# Nanobody substitutions against 3-methyl-2-oxobutanoate hydroxymethyltransferase

Target, 3-methyl-2-oxobutanoate hydroxymethyltransferase from Flavobacterium: MKKLFFVFFLVTNVIRAQEIEPKNVIENFFNGFHKKDTLALRATTHKDIVMQSVAKTKEGNKVTTESFSNFLKSIKSLPENLVFEERILDYKVQSDGLLAHVWTPYEFYVNGNLSHKGTNSFTLVKEKEQWVIIHIIDTRMR

Starting nanobody, numbered sequentially along the chain: DVQLVESGGGLVQPGGSLRLSCAASESNFFTFIMAWYRQGPGEQRELVAVIFMEGVKFYADSVKGRFTISRDNAKNMVYLLMSNLRPEDTAVYYCNRAGEDPWGQGTQVTVSS

The predicted pose of the binder on its target:
């Protein structure tokens, strides 16, 4: 009885750690984003990260790509009294232990005003026993 | 490789108005955040206004209520409508991705009687 209970506890913790870990990386990414902390943001990402957005235009859906380095410089240059919040409405996580995906519907606020809504799609890989984000693509709707 | 072209500057009397325009040579250059900066004689570049991709705006206190930033993502254009201009608004105005290279040549705004 006690030995069986101990083995079940260990297995449960390992499974939860893998599934929670990708979510925790995304939470750290958003915490760094909101604080304009470029070191924290870089720590959550792969060196070859790709960032993209999809937006509706009069000519159809348009995909844009922004370098992560340019994104970081933009965030660092913003004034301190410009406060923004990406409010995550849900986290849907899938993982096989090497690859993970996190789907996050969101609302984006600037100084308390709703700017837009959308969904983020994050792809993570495990590198040196650490989950890191390698691809972000989002949708942006009014 | 990317060229930013600011235009619409000029000489105007105090209380006047101008509309500045900014164009980029590549359609994917205008990103999440675009901004207007200005640099007066002997001064460092300072932020004037910020606009997010979805249209939310932020202004420096010195121009709030007088200036309006806008963007047309389909045309890759960013604008700055300046109203009730003052002599202290005299500067070269630049549009940019929040302070990154590349910078354009800027457009001169001079407010003088």
């Amino acid at each position: 009885m006690k030995k069986l209970f101990f083995v079940f506890f260990l297995v449960t913790n390992v499974i939860r750690a893998q599934e929670i870990e990708p979510k925790n990386v995304i939470e750290n990414f958003f915490n760094g984003f909101h604080k304009k902390d470029t070191l924290a943001l870089r720590a959550t990402t792969h060196k070859d990260i790709v960032m993209q957005s999809v937006a509706k235009t009069k000519e159809g859906n348009k995909v844009t790509t922004e370098s992560f380095s340019n994104f970081l410089k933009s965030i660092k240059s913003l004034p301190e009294n410009l406060v923004f919040e990406e409010r995550i409405l849900d986290y849907k996580v899938q993982s096989d232990g090497l690859l993970a995906h996190v789907w996050t519907p969101y609302e984006f606020y600037v100084n308390g005003n709703l700017s837009h809504k959308g969904t983020n799609s994050f792809t993570l890989v495990k590198e040196k026993e650490q989950w890191v984000i390698i691809h972000i693509i989002d949708t942006r709707m009014r | 490789d990317v060229q930013l072209v600011e235009s619409g500057g000029g000489l105007v009397q105090p209380g006047g108005s101008l509309r500045l325009s900014c164009a980029a040579s590549e359609s994917n250059f205008f990103t999440f955040i675009m901004a207007w900066y200005r640099q007066g004689p002997g001064e460092q570049r300072e932020l004037v206004a910020v606009i997010f991709m979805e249209g939310v705006k932020f202004y420096a206190d010195s121009v709030k209520g007088r200036f309006t930033i806008s963007r047309d993502n389909a045309k890759n254009m960013v604008y700055l409508l300046m109203s009730n201009l003052r002599p202290e608004d005299t500067a070269v105005y630049y549009c940019n991705r929040a302070g990154e290279d590349p910078w354009g040549q800027g457009t001169q705004v001079t407010v003088s009687s």

All structures and binding outcomes here are computed predictions, and none has been measured experimentally.

## Thr31Val/Phe58Leu

In the starting nanobody, the first template, Thr31 in CDR1 rests against target Glu66, and Phe58 in CDR2 covers the target loop residues Pro79, Asn81 and Leu82. It seems from the prediction that Thr31Val/Phe58Leu is unfavorable to binding, so the template stays. The variant cannot be placed reliably on the target, leaving no contacts to explain the loss.

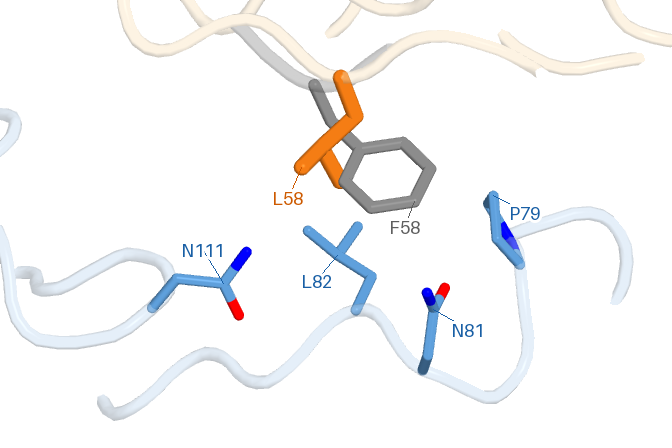
Phe58Leu beside target Pro79, Asn81 and Leu82, with the old side chain in gray, the new one in orange and target residues in blue. The close-ups each come from a single predicted structure, whose polar contacts are dashed; a bond that most other predictions lack is treated as absent in the text.

## Thr31Tyr/Glu100Asn

Binder Thr31 touches target Glu66, while Glu100 in CDR3 lies against Asn70 and Lys73 of a target helix and hydrogen-bonds to its Ser74. The predicted effect of Thr31Tyr/Glu100Asn on binding is strongly favorable, and this variant becomes the template.

Tyr31 meets target Ala55 and makes a backbone hydrogen bond with target Arg140. Asn100 keeps the helix contacts and adds a hydrogen bond to the backbone of Asn70, while binder Phe32 leaves target Phe108. An amide can donate a hydrogen bond where a carboxylate cannot, which may help, but neither substitution is tested alone.

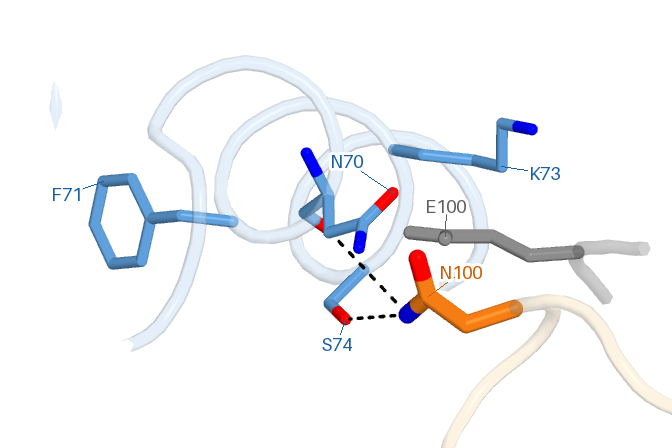
Glu100Asn with target Asn70, Phe71, Lys73 and Ser74.

## Phe58Ile

The ring of binder Phe58 spans target Pro79, Asn81 and Leu82. The model suggests that Phe58Ile leaves affinity much lower than before, and the substitution is dropped. Ile58 reaches only Leu82. Although still hydrophobic, the short, branched side chain probably cannot cover the loop as a flat ring does.

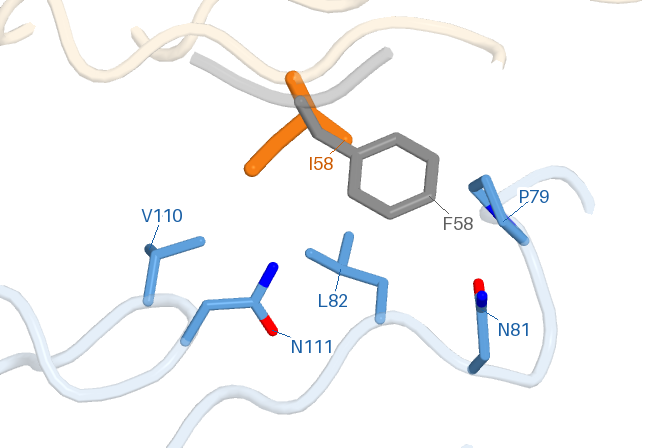
Phe58Ile with target Pro79, Asn81, Leu82, Val110 and Asn111.

## Phe58Tyr/Ala98Tyr

Binder Phe58 lies on the target's Pro79 loop, and Ala98 in CDR3 sits against target Ser74 with a backbone hydrogen bond to Ser77. The Phe58Tyr/Ala98Tyr variant's predicted grip is far looser than before, and the template is unchanged. No dependable pose emerges. Tyrosine may be too bulky where alanine meets the helix, but the new hydroxyl at position 58 could also be responsible.

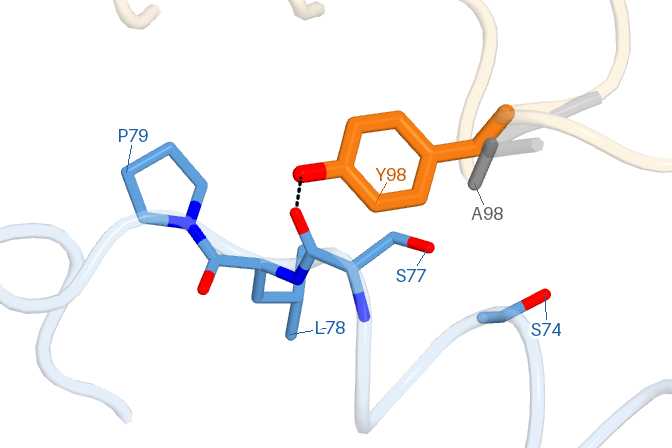
Ala98Tyr with target Ser74, Ser77, Leu78 and Pro79.

## Phe58Leu with Tyr31 and Asn100

Leucine again replaces binder Phe58 over target Pro79, Asn81 and Leu82, now as the only substitution. Against the template, its computed binding is judged far worse, so Phe58 stays. The model finds no convincing placement. As with isoleucine, the result suggests that hydrophobicity alone is not enough here.

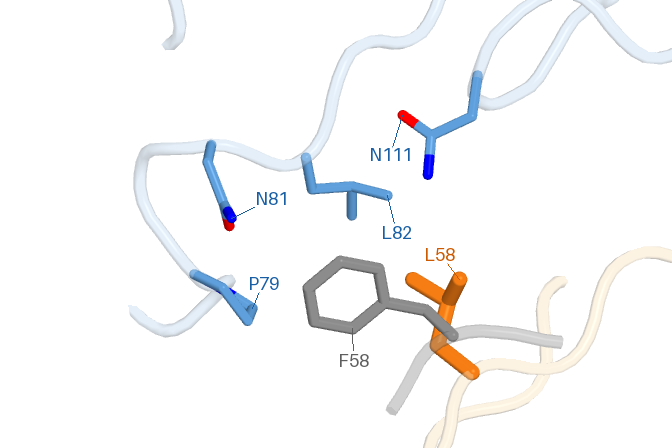
Phe58Leu with target Pro79, Asn81, Leu82 and Asn111.

## Gly55Phe

Gly55 in the binder's CDR2 has no consistent contact with the target. The modelled interface after Gly55Phe is plausibly more stable, and the substitution is carried forward.

Phe55 lies against target His116, Arg140, Met141 and Arg142, and the nanobody shifts. Binder Phe32 gains target Met51 and Ser53 and a backbone hydrogen bond with Glu66. Binder Phe52 leaves target Leu82 and Phe108, and binder Glu54 leaves target His116. An aromatic ring suits the flat faces of histidine and arginine, so covering this patch may outweigh those losses.

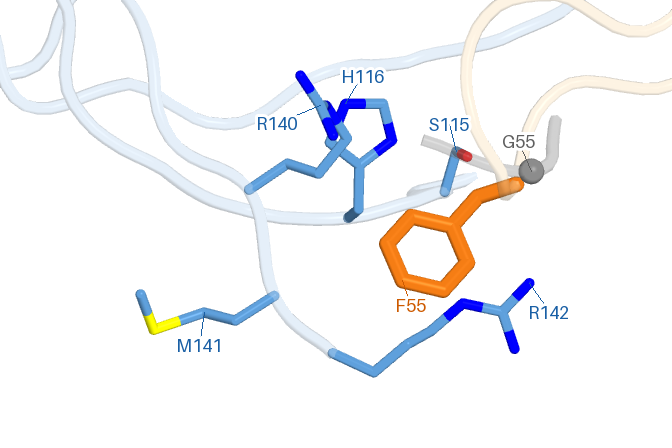
Gly55Phe with target His116, Arg140, Met141 and Arg142, the old binder overlaid on the new pose.

## Phe58Leu with Phe55

In the shifted pose, binder Phe58 still touches target Pro79, Asn81 and Leu82. It seems that Phe58Leu, placed in this template, is strongly unfavorable to predicted binding, and it is not kept. Leu58 holds only Leu82. Binder Phe52 regains target Leu82 and Phe108, and binder Phe32 meets target Arg140, but this apparently cannot make up for the uncovered loop.

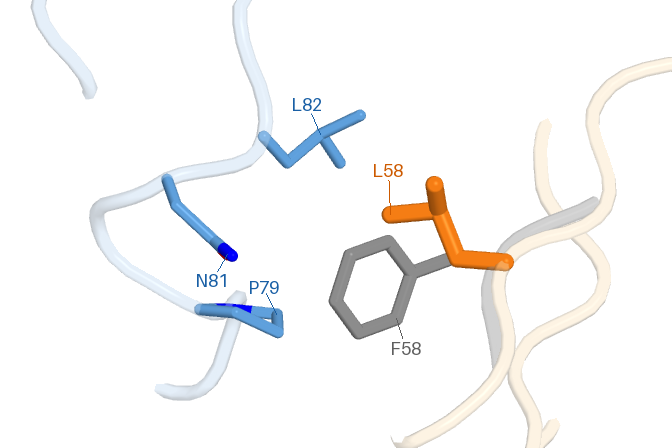
Phe58Leu with target Pro79, Asn81 and Leu82.

## Phe30Ile/Phe32Tyr

In CDR1, Phe30 touches target Thr64, while Phe32 lies among target Met51, Ser53 and Phe71 and makes a backbone hydrogen bond with Glu66. For Phe30Ile/Phe32Tyr, the prediction is unfavorable, and the template stands.

Ile30 keeps Thr64, but Tyr32 loses Ser53, and binder framework residue Asn73 loses its backbone hydrogen bond with target Lys62. The added hydroxyl may fit poorly beside methionine and phenylalanine, though its effect cannot be separated from that of Ile30.

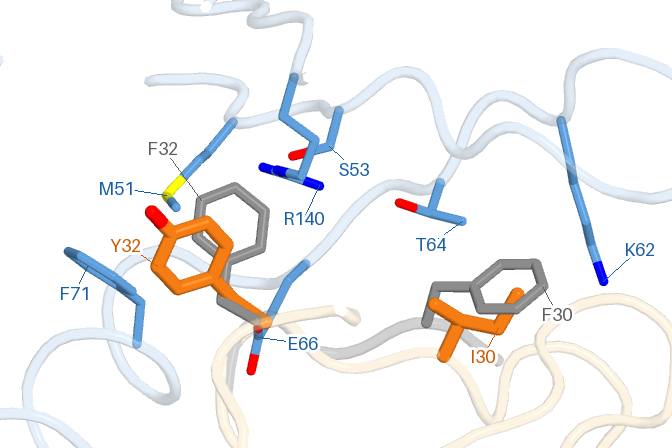
Phe30Ile/Phe32Tyr with target Met51, Ser53, Lys62, Thr64, Glu66 and Phe71.

## Phe30Gln/Phe55Thr

Binder Phe30 rests on target Thr64, and binder Phe55 on target His116, Arg140, Met141 and Arg142. The model suggests that Phe30Gln/Phe55Thr leaves affinity far lower, so both phenylalanines stay.

Gln30 hydrogen-bonds to the backbone of target Lys56, while Thr55 finds no lasting partner. The pose moves, and binder Phe32 gives up the contacts it gained with Gly55Phe. This reversal suggests that the ring at 55 supports the template's pose, although Gln30 may contribute to the loss.

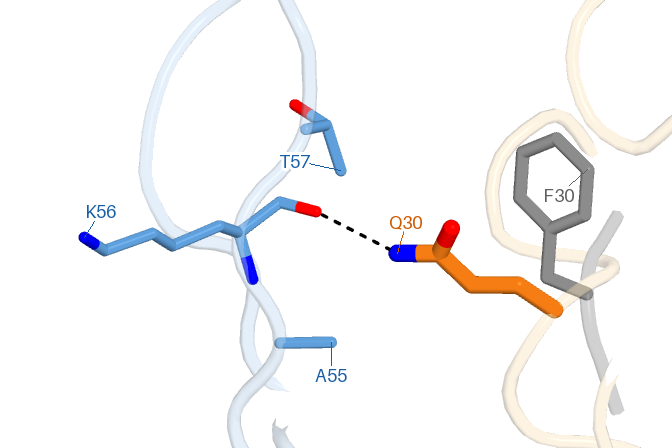
Phe30Gln with target Ala55, Lys56 and Thr57, the old binder overlaid on the new pose.

## Ser27Gln

Ser27 in CDR1 makes a backbone hydrogen bond with target Lys62. The Ser27Gln variant's grip is expected to be looser than before, and serine is retained. Gln27 only grazes Lys62, without the bond. The smaller residue may let this part of the loop approach the target strand more closely.

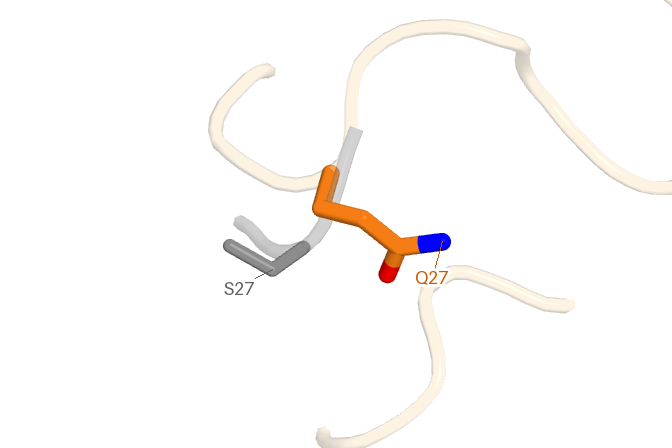
Ser27Gln, with no target residue near enough to be drawn.

## Phe58Trp

Tryptophan replaces binder Phe58 against target Pro79, Asn81 and Leu82. Compared with the template, the variant's computed binding is judged better, and it becomes the new template. Trp58 still covers Pro79 and Leu82 and now hydrogen-bonds to Asn81. The indole probably supplies the broad face that leucine and isoleucine lack, plus an NH donor for the loop's polar residue.

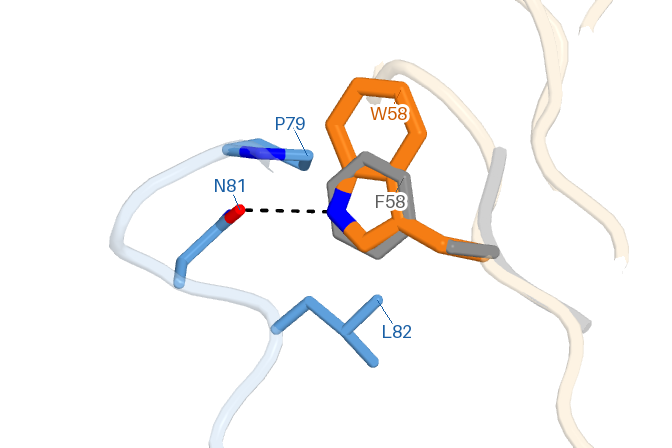
Phe58Trp with target Pro79, Asn81 and Leu82.

## Tyr31Ser/Phe32Leu

Binder Tyr31 by now only brushes target Glu66. Binder Phe32 touches target Met51, Gln52, Ser53, Glu66 and Phe71, with a backbone hydrogen bond to Glu66. After Tyr31Ser/Phe32Leu, the modelled interface is plausibly more stable, and both substitutions enter the template.

Ser31 hydrogen-bonds to Glu66, while Leu32 keeps only the backbone bond and Phe71. Binder Ser27 loses its bond to target Lys62, and binder Glu54 and Phe55 no longer rest against target Arg140 and Met141, respectively. A small hydroxyl donor suits a carboxylate and may offset these losses, but the contacts do not fully explain the gain or assign it to either substitution.

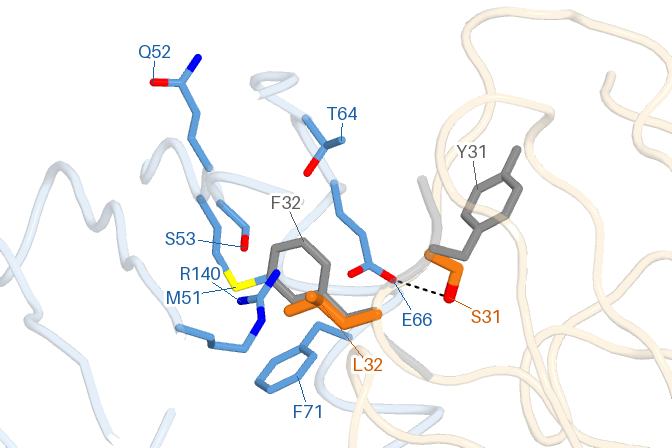
Tyr31Ser/Phe32Leu with target Met51, Gln52, Ser53, Glu66 and Phe71.

## Val50His

Val50 in CDR2 makes only glancing contact with target Leu78 and Pro79. In this template, Val50His seems strongly unfavorable to predicted binding, and valine stays.

His50 just skims Pro79 and the pose changes. Binder Phe30, Ile33 and Leu47 lose target Thr64, Ile75 and Pro79, respectively, though binder Ser31 settles against target Glu66 and binder Phe52 gains target Leu78 and Leu82. A larger, polar ring probably fits badly beside this hydrophobic patch, unseating contacts some distance away.

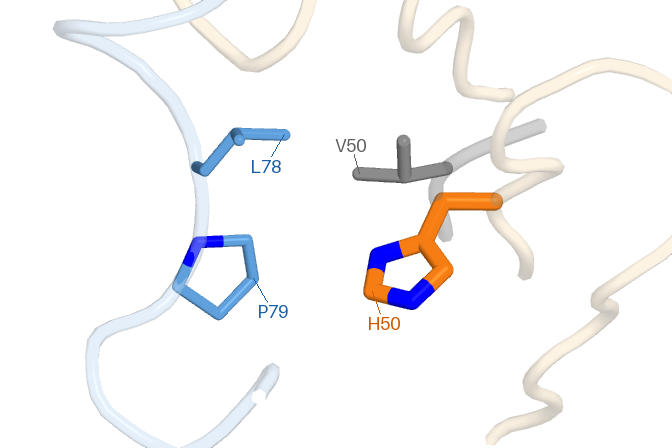
Val50His with target Leu78 and Pro79.

## Val56Phe/Arg97Glu

Val56 in CDR2 sits on target Phe108 and Val110, and Arg97 in CDR3 makes a backbone hydrogen bond with target Ser74. The computed effect of Val56Phe/Arg97Glu is strongly unfavorable, and neither is kept.

Phe56 keeps Val110 but trades Phe108 for target Leu82. Glu97 touches target Asn70 and brings its negative charge near target Glu66. Binder Phe52 moves from target Phe33 and Phe71 to Leu82 and Phe108, and binder Met53 loses target Arg140. Charge repulsion and crowding within CDR2 are both plausible causes.

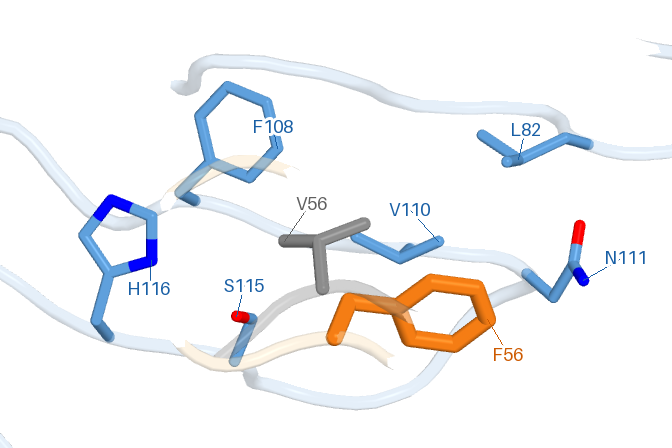
Val56Phe with target Leu82, Phe108, Val110 and nearby residues.

## Phe30Ile/Ile33Leu

Binder Phe30 contacts target Thr64, and Ile33 in CDR1 lies against target Ser74, Ile75 and Leu78. The model suggests that Phe30Ile/Ile33Leu leaves affinity lower than before, so the template holds.

Ile30 has no stable contact, and Leu33 exchanges Ile75 for target Ser77. Among other rearrangements, binder Leu32 loses its backbone bond with target Glu66. The shorter reach at 30 or the altered branching at 33 could each loosen the fit of CDR1.

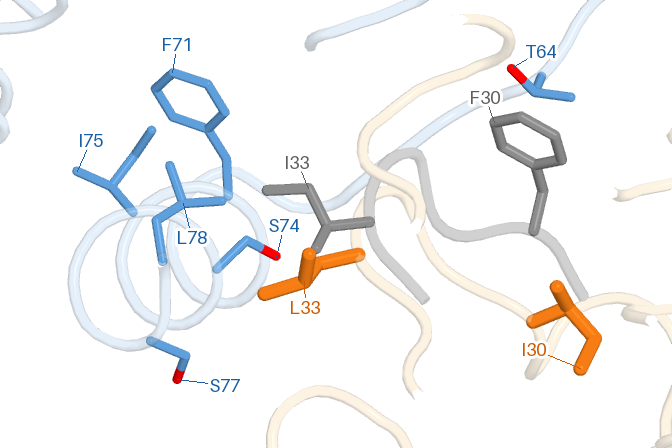
Phe30Ile/Ile33Leu with target Thr64, Ser74, Ile75, Ser77 and Leu78.

## Phe55Asp/Trp58Tyr

Binder Phe55 lies against target His116 and Arg142, while binder Trp58 covers the target's Pro79 loop and hydrogen-bonds to Asn81. The Phe55Asp/Trp58Tyr variant's predicted grip is far looser, and it is set aside.

Tyr58 preserves the loop contacts and the hydrogen bond, but Asp55 finds no steady partner despite the target's arginines. The pose shifts, separating binder Phe30 from target Thr64 and breaking the bonds from binder Ser31 and Leu32 to target Glu66. Losing the ring at 55 looks the likelier cause, though neither substitution is isolated.

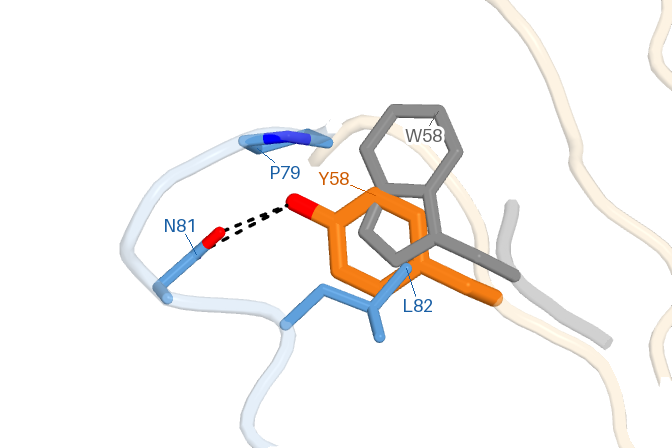
Trp58Tyr with target Pro79, Asn81 and Leu82.

## Thr31Ser/Phe32Leu/Gly55Phe/Phe58Trp/Glu100Asn

The best design overall, predicted to bind far better than the start and with a confidently modelled interface, is: DVQLVESGGGLVQPGGSLRLSCAASESNFFSLIMAWYRQGPGEQRELVAVIFMEFVKWYADSVKGRFTISRDNAKNMVYLLMSNLRPEDTAVYYCNRAGNDPWGQGTQVTVSS

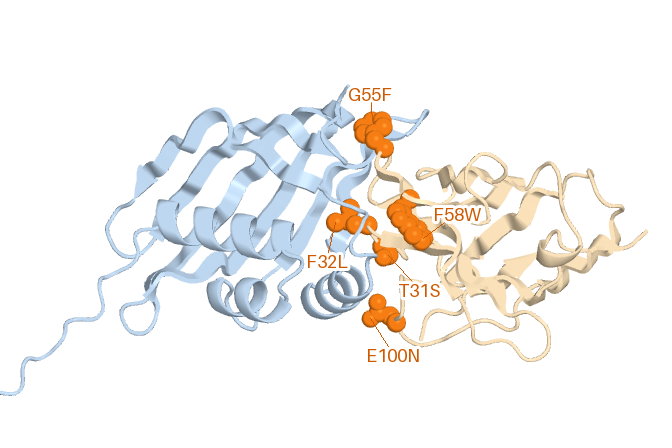
The whole final complex, with the target in pale blue, the binder in pale orange and side chains that differ from the start as orange spheres.

## What the target wants from a binder

The predictions favor aromatic side chains at binder positions 55 and 58, both supported by single substitutions. Phenylalanine at 55 covers target His116 and Arg142, and tryptophan at 58 spans target Pro79 and Leu82 while bonding to Asn81. Nearby, the unchanged binder residues Ile33, Phe52, Met53 and Val56 cover a hydrophobic surface that includes target Phe33, Phe71, Ile75, Leu78, Phe84, Phe108 and Val110. Binder Glu54 forms a salt bridge with target Arg140.

On the evidence of paired substitutions, the predictions also favor compact hydrogen-bonding residues: binder Ser31 toward target Glu66, accompanied by Leu32 on target Phe71, and binder Asn100 toward target Ser74.

They disfavor leucine or isoleucine at binder position 58, histidine at 50 and glutamine at 27. Less certainly, since these come only in pairs, they argue against replacing Phe30 or Ile33, small polar residues at 55, added bulk at 56 or 98, and a negative charge at 97 near target Glu66.